# Side-chain swaps in a minibinder against RsfS

A binder for this site on the ribosomal silencing factor RsfS, from a Hydrogenedentes bacterium, faced a mixed chemical problem: covering aromatic and aliphatic side chains while accommodating the charges and backbone polar groups among them.

Target sequence: MNRRWKILRKKTSTVTSVKKTRRSPLTIARAIARIASEKKAKDIKAYNLEGLTLLADSFILCTVTSEPQQKAVFNAVYEGLKTKGIVPLSTEGTFQDNWMVMDYGSVVFHIFKQKARDYYDLDGMWGDAPKIELKLKEDKSKETGDKD

The starting binder had 88 residues and met the target through two helices and the loop between them: SLLEELEKRRARIIKDLRVLYPFILKMAKKAKKAKKAKKKKYSPYYRMNDGPPPPPESILPWFVRNYKRLQELLEEVTELLEEVEEEQ

The two are predicted to dock like this:
């Protein structure tokens, strides 16, 4: 195999270089999705883009319904990954925006409000991509004392 | 073969550019409309039923940055393809 191809192959794996991370893109994507689920984000989807695009190895999308929820999701993902030595290369958007991006290099997390998600339609753009199986916790049906 | 792998990689970059370009234009158009609305002092202020989604100008730079990187990668891959073909 040509030596220059090996170098170029690494450059064309993703557009952004992944920092020295101890974890695969799948592991990072699943961690993000789990944290977002714990903060009650909805419609969490993770697309495996490896081999399909150079933008990232995975996009994770979720939907939030309010600015406080968006802030909770963003902060929880940021802090949760930071404890594992993973920090974003950049973040885009503010908590008042209907769309925020947390760019971790190989993995890019998109936090949407519903109208923005429908309008920009990243789900349709990458809809043919394989989805990453997410091991999300089942809905908590707690016995809250409401019976019969 | 190396030539086949380089051609696949080049095709993928071109596909990404083709997908991203109209998407970036769509976002840029919305950002331009939002700037005009802001100059009118919160017009349009929110409506519960509808309006276009809020402007994406805080996100657009991310997409433009990645588009430029893909263009640079395309040049590099094309150059390497030419070198491999010349070795033939």
């Amino acid at each position: 195999m040509n030596r220059r191809w090996k170098i170029l192959r690494k450059k064309t794996s993703t557009v952004t270089s992944v920092k020295k991370t101890r974890r695969s893109p799948l592991t990072i994507a699943r961690a993000i999705a789990r944290i977002a689920s714990e903060k009650k984000a909805k419609d969490i989807k993770a697309y495996n883009l490896e081999g399909l695009t150079l933008l990232a190895d995975s996009f994770i999308l979720c939907t939030v319904t309010s600015e406080p929820q968006q802030k909770a999701v963003f902060n929880a993902v940021y802090e949760g990954l930071k404890t594992k030595g993973i920090v974003p290369l950049s973040t885009e958007g503010t908590f008042q925006d209907n769309w925020m991006v947390m760019d971790y290099g190989s993995v890019v997390f998109h936090i949407f409000k519903q109208k923005a998600r429908d309008y920009y339609d990243l789900d349709g753009m990458w809809g043919d991509a394989p989805k990453i199986e997410l091991k999300l916790k089942e809905d908590k049906s707690k016995e809250t004392g409401d019976k019969d | 073969s190396l030539l086949e792998e380089l051609e696949k990689r080049r095709a993928r970059i071109i596909k990404d550019l083709r997908v991203l370009y109209p998407f970036i234009l769509k976002m840029a158009k919305k950002a331009k409309k939002a700037k005009k609305a802001k100059k009118k002092k919160y017009s349009p202020y929110y409506r519960m039923n509808d309006g276009p989604p809020p402007p994406p100008e805080s996100i657009l730079p991310w997409f433009v940055r990645n588009y430029k990187r893909l263009q640079e990668l395309l040049e590099e891959v094309t150059e390497l393809l030419e070198e491999v073909e010349e070795e033939q």

Every structure, and every gain, loss or lack of change in binding, was computed rather than measured. Each step was compared with the parent, the best design up to that point. Swaps refer to binder positions and were carried forward only where stated.

1. The swaps E5R and R9L, in helix 1, left computed binding about the same. Arg5 lay against target Trp5, as the glutamate had. Leu9 gave up contact with target Trp5 and a hydrogen bond to Thr12, but removed a positive charge near target Arg9 and reached target Leu8 and Leu54. These effects may have cancelled.

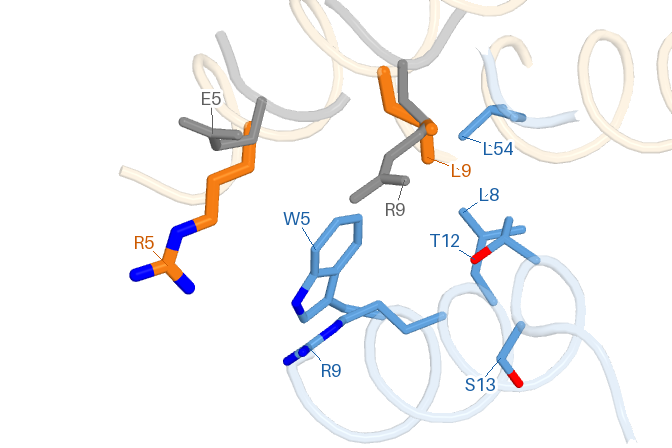
R9L and E5R near target Trp5, Leu8, Thr12 and Leu54, with old side chains gray, new ones orange and target residues blue. The close-ups each come from a single predicted structure, whose polar contacts are dashed; the text counts only contacts that most of the models share.

2. With K26F in helix 1 and R65K in helix 2, computed binding went down. Lys26 had rested on target Tyr119 and hydrogen-bonded to its backbone, while Arg65 had formed a salt bridge with target Glu92. The variant could not be placed reliably, and this step alone did not separate the swaps.

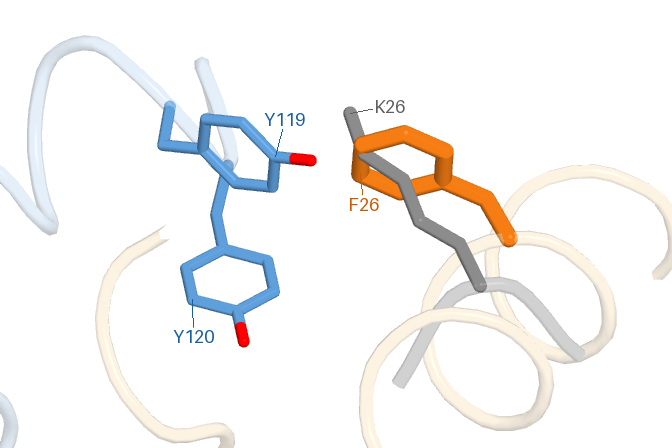
K26F beside target Tyr119 and Tyr120.

3. Computed binding held steady with E5Y and R9Q. Tyr5 only grazed target Thr12, Gln9 found no lasting partner, and binder positions 5, 6 and 9 all lost contact with target Trp5. This end of helix 1 apparently tolerated some loosening.

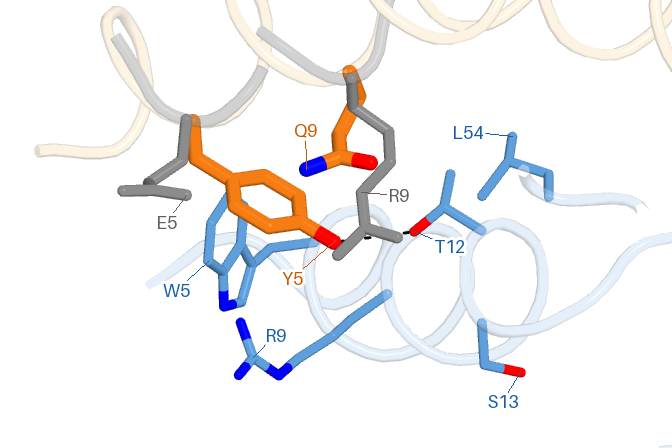
R9Q and E5Y with target Trp5, Arg9 and Thr12.

4. I13E, in helix 1, sent computed binding far down. Ile13 had sat against target Leu54, and the variant had no dependable binding arrangement. A carboxylate is costly to remove from water, so it probably fitted poorly beside this nonpolar side chain.

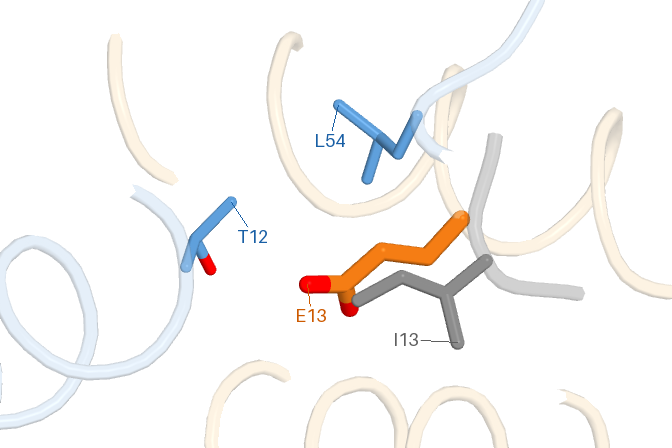
I13E near target Thr12 and Leu54.

5. Computed binding went down with K26Q. The glutamine merely brushed target Tyr119 and Tyr120 and lacked lysine's hydrogen bond to the Tyr119 backbone. Together with step 2, this suggested that the position benefited from a long aliphatic stem ending in a hydrogen-bond donor.

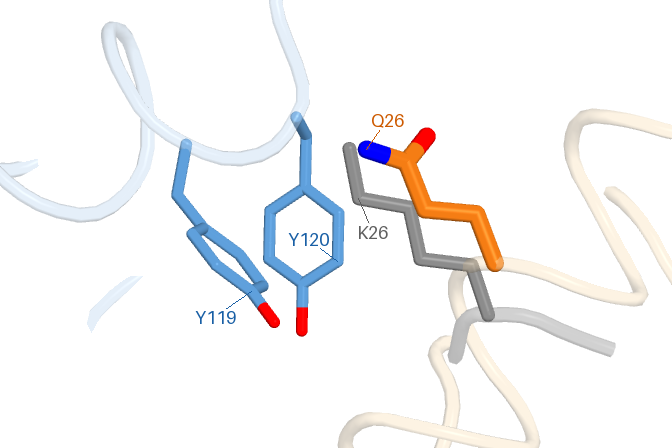
K26Q next to target Tyr119 and Tyr120.

6. After L6Q and R12Q, both in helix 1, computed binding went down sharply. Leu6 had touched target Trp5, and Arg12 had lain along the target loop from Gly51 to Leu54. No trustworthy placement emerged for the variant. Glutamine, more polar than leucine and shorter than arginine, could have weakened either contact.

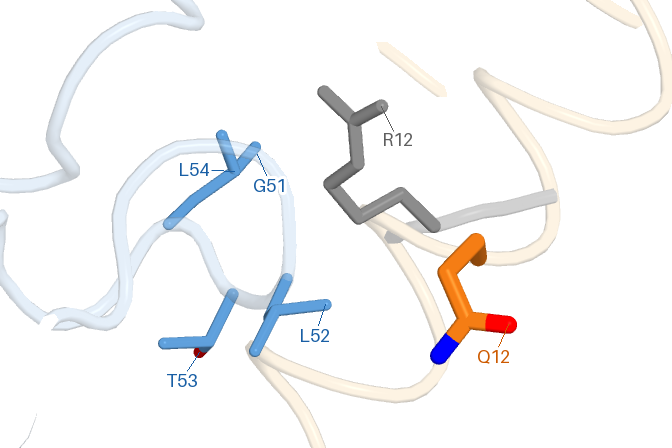
R12Q with target Gly51 to Leu54, the variant overlaid on the parent's pose.

7. R65K alone made little difference to computed binding. The salt bridge with target Glu92 disappeared, and Lys65 made no persistent contact in its place. The bridge therefore seemed dispensable, which pointed to K26F as the likelier cause of the decline in step 2.

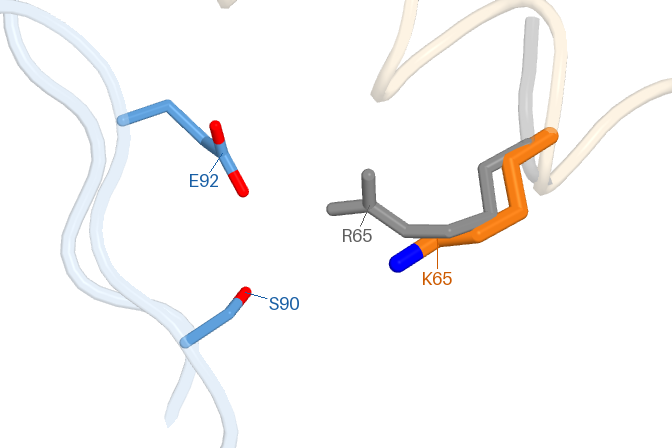
R65K near target Ser90 and Glu92.

8. Pairing R9L with E76A, in helix 2, left computed binding essentially unchanged. Leu9 touched target Thr12 without arginine's hydrogen bond, while Ala76 lost the salt bridge to target Lys11 and scarcely reached Leu8. Elsewhere, binder Pro56 met target Gly93 and binder Ile13 left target Leu54. Neither polar link appeared essential.

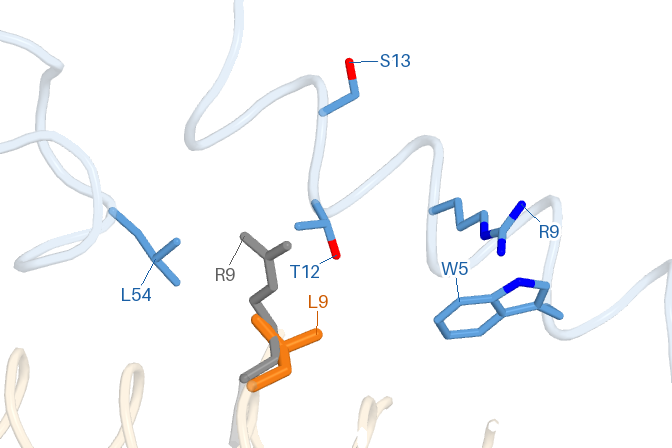
R9L among target Trp5, Arg9, Thr12 and Leu54.

9. With the loop swap D50N, computed binding went up, and this design became the parent. Asp50 had formed a salt bridge with target Lys115, whereas Asn50 had no stable partner, so the local contacts did not explain the gain. The loop may have settled differently: binder Leu60 now met target Glu92 and Trp99, and Ile59 left Glu92. In helix 1, Lys26 gained target Tyr120 while Phe23 lost target Trp99.

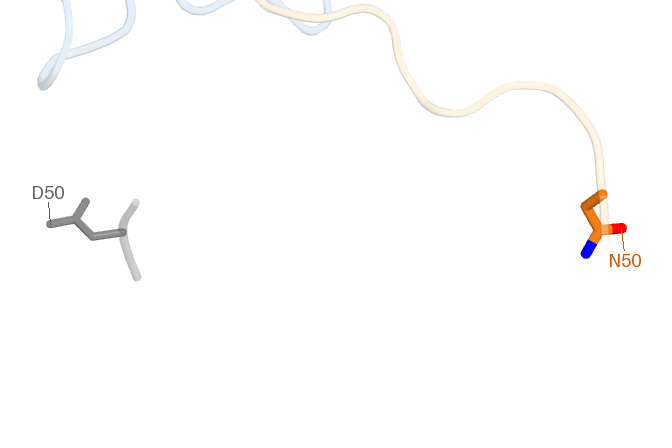
D50N, with the earlier binder overlaid on the new pose.

10. E5P with L6F drove computed binding far down. Phe6 still touched target Trp5, but Pro5 did not, and binder Arg9 lost its contacts with target Trp5 and Arg9. Proline lacks a backbone amide hydrogen and may have distorted helix 1, although its effect was not isolated.

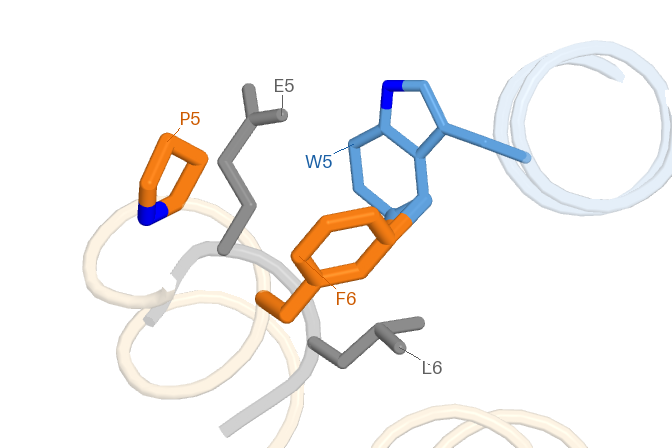
L6F and E5P beside target Trp5.

11. Computed binding went down with L20Y, in helix 1. Leu20 had rested on target Leu55. Tyrosine kept that contact, reached target Met125 and Trp126 and hydrogen-bonded to Thr53, but binder Arg9 lost target Arg9 and binder Leu60 lost target Glu92. The larger ring may have gained its neighbours by disturbing the fit elsewhere.

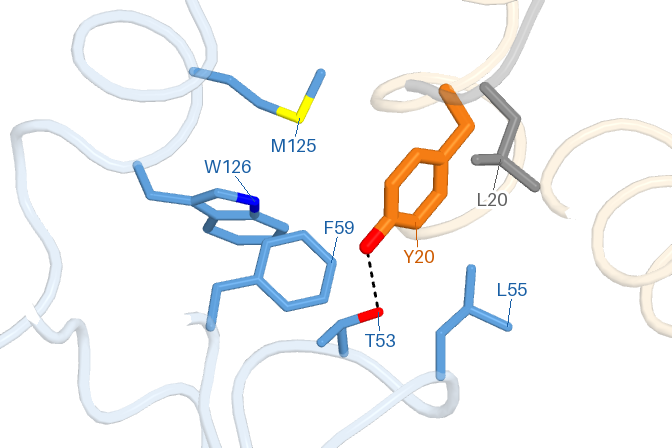
L20Y among target Thr53, Leu55, Met125 and Trp126.

12. When L6F was combined with V84E, in helix 2, computed binding went down. Phe6 extended beyond target Trp5 to Leu8 and Arg9. Glu84 hydrogen-bonded to target Trp5, whereas valine had only skimmed target Met1. Binder Glu5 and Arg9 both lost Trp5, perhaps through crowding. Both variants containing Phe6 thus fared worse, but neither tested it alone.

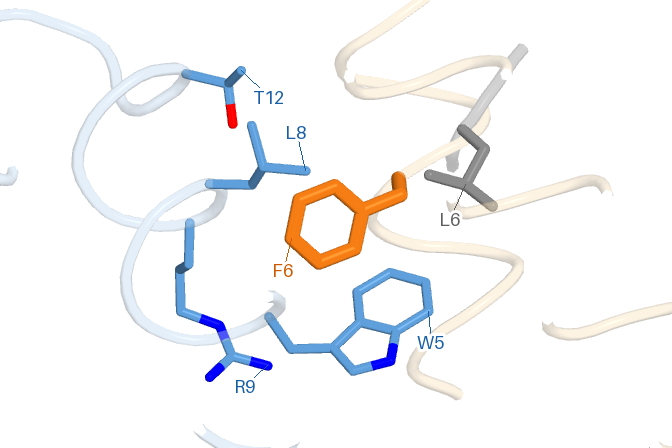
L6F with target Trp5, Leu8, Arg9 and Thr12.

13. K30Y, in helix 1, brought computed binding down. Tyr30 kept lysine's contact with target Tyr119 and added a hydrogen bond to it. Other contacts shifted both ways: binder Phe23 regained target Trp99, for example, while binder Val19, Lys26 and Leu60 lost target Trp126, Tyr120 and Glu92, respectively. The losses may have outweighed the gains.

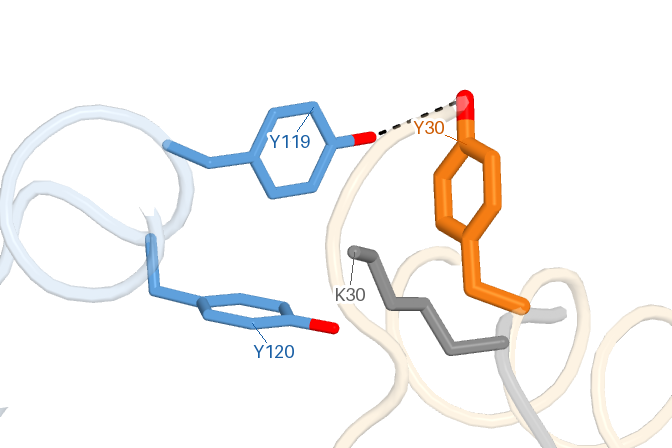
K30Y alongside target Tyr119 and Tyr120.

14. With F23Y in helix 1 and P55L in the loop, computed binding went up greatly, and both swaps passed into the parent. Tyr23 preserved phenylalanine's contacts with target Tyr120, Leu122 and Met125 and added a hydrogen bond to the Tyr120 backbone. Binder Arg12 also gained one to the backbone of target Leu52. Binder position 55 had no consistent contact before or after. The new hydroxyl offered a plausible explanation, but an effect of removing the loop proline could not be excluded.

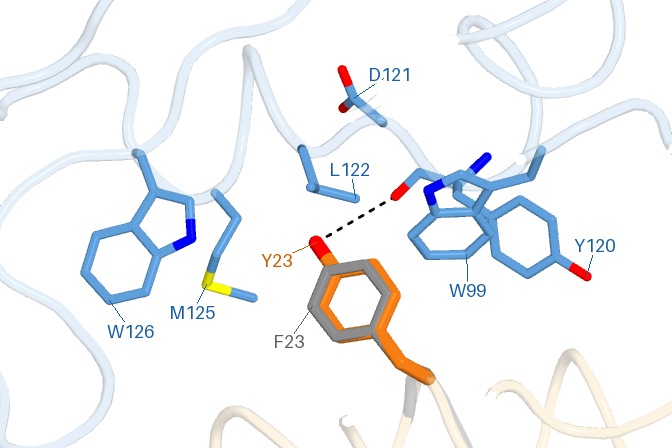
F23Y among target Trp99, Tyr120, Leu122 and Met125.

15. The loop swap I59V left computed binding about level. Ile59 had no regular contact in this parent, whereas Val59 touched target Glu92, Trp99, Met100 and Val101. Among other shifts, binder Leu60 lost target Glu92 and binder Glu57 lost its hydrogen bond to target Asn98, suggesting an exchange between comparable loop arrangements.

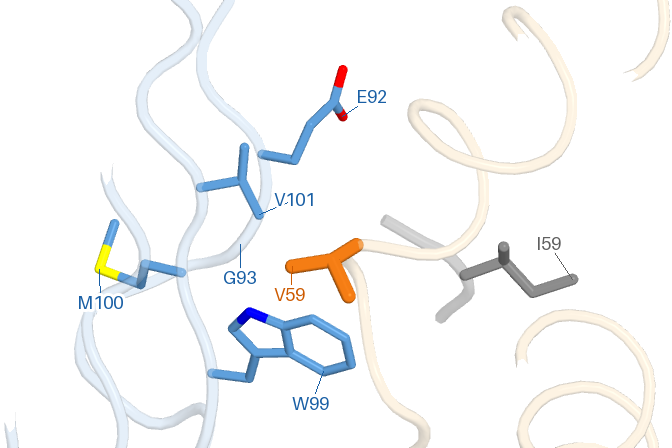
I59V near target Glu92, Trp99, Met100 and Val101, with the earlier binder overlaid on the new pose.

16. Computed binding hardly moved with V19R and K33E, both in helix 1. Arg19 retained valine's contacts with target Met125 and Trp126, adding a salt bridge to Asp128 and a hydrogen bond to the Leu52 backbone. However, binder Arg12 lost its own bond to that backbone, and Tyr23 switched backbone partners, so the new links may largely have replaced old ones. Position 33 made no sustained contact in either form.

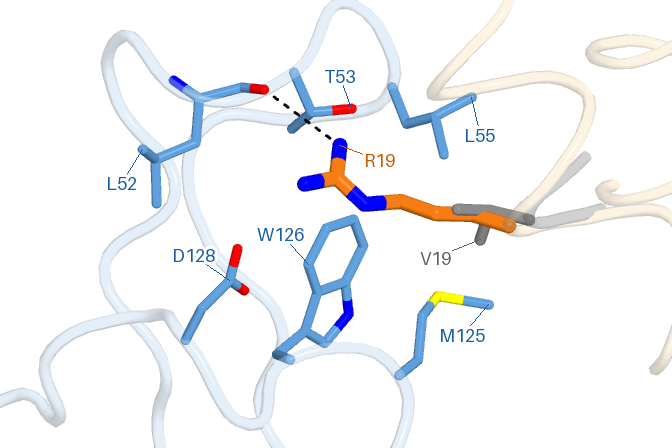
V19R with target Leu52, Met125, Trp126 and Asp128.

17. R12L took computed binding down. Leu12 still touched target Leu54 but lost contact with Thr14 and the hydrogen bond to the Leu52 backbone. Binder Lys15 bonded to that backbone instead, apparently without making up the loss. Consistent with step 6, arginine's reach and donor groups seemed to suit this target loop.

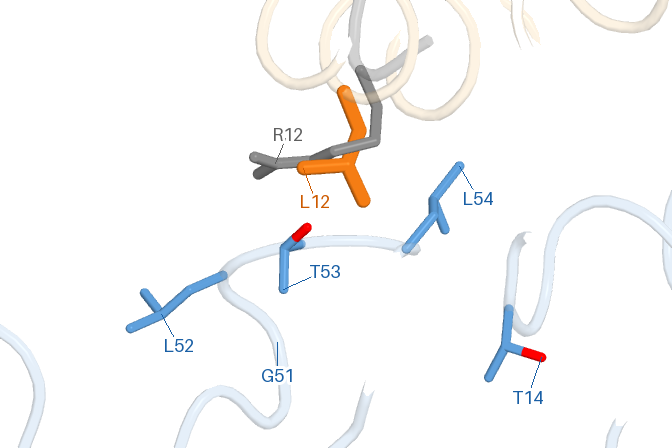
R12L beside target Thr14, Leu52 and Leu54.

The best design came from step 14 and carried D50N, F23Y and P55L. Its computed binding was far above that of the starting binder, and its interface was predicted with confidence.

Final sequence: SLLEELEKRRARIIKDLRVLYPYILKMAKKAKKAKKAKKKKYSPYYRMNNGPPPLPESILPWFVRNYKRLQELLEEVTELLEEVEEEQ

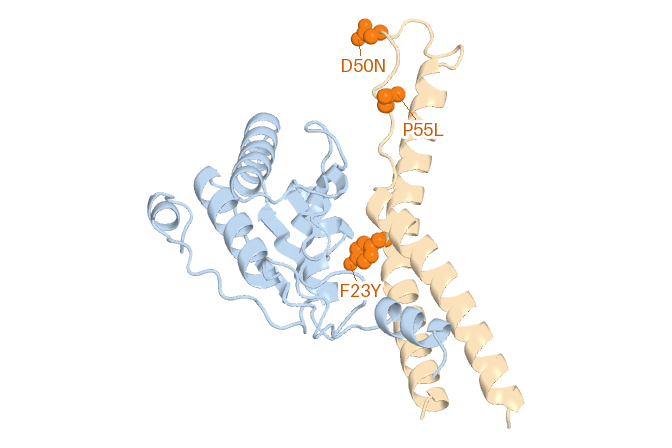
The whole final complex, with the target pale blue, the binder pale orange and side chains that differ from the start as orange spheres.

Overall, the predictions favored nonpolar contact combined with hydrogen bonds to the target's backbone. On helix 1, this meant a long donor at position 12 and aspartate at 16 for the target's Leu52 to Leu54 loop, and leucine at 20 against target Leu55. Tyrosine at 23 and lysines at 26 and 30 suited the region around target Tyr119 and Tyr120. In the binder's loop, neutral asparagine was preferred to aspartate at 50, while leucine at 55 was tested only alongside Tyr23. Binder Leu60, Trp62 and Phe63 covered the target's strands, and binder Leu6 and Leu80 met target Trp5, although none of these was varied alone.

The predictions tolerated several swaps at binder positions 5, 9, 19, 33, 59, 65 and 76 without rewarding them. They argued against a carboxylate at 13, shorter side chains at 12 or 26 and tyrosine at 20 or 30, and, on the weaker evidence of paired swaps, against proline at 5 or replacing Leu6. Extra contacts at one position often failed to raise computed binding when existing ones were lost elsewhere.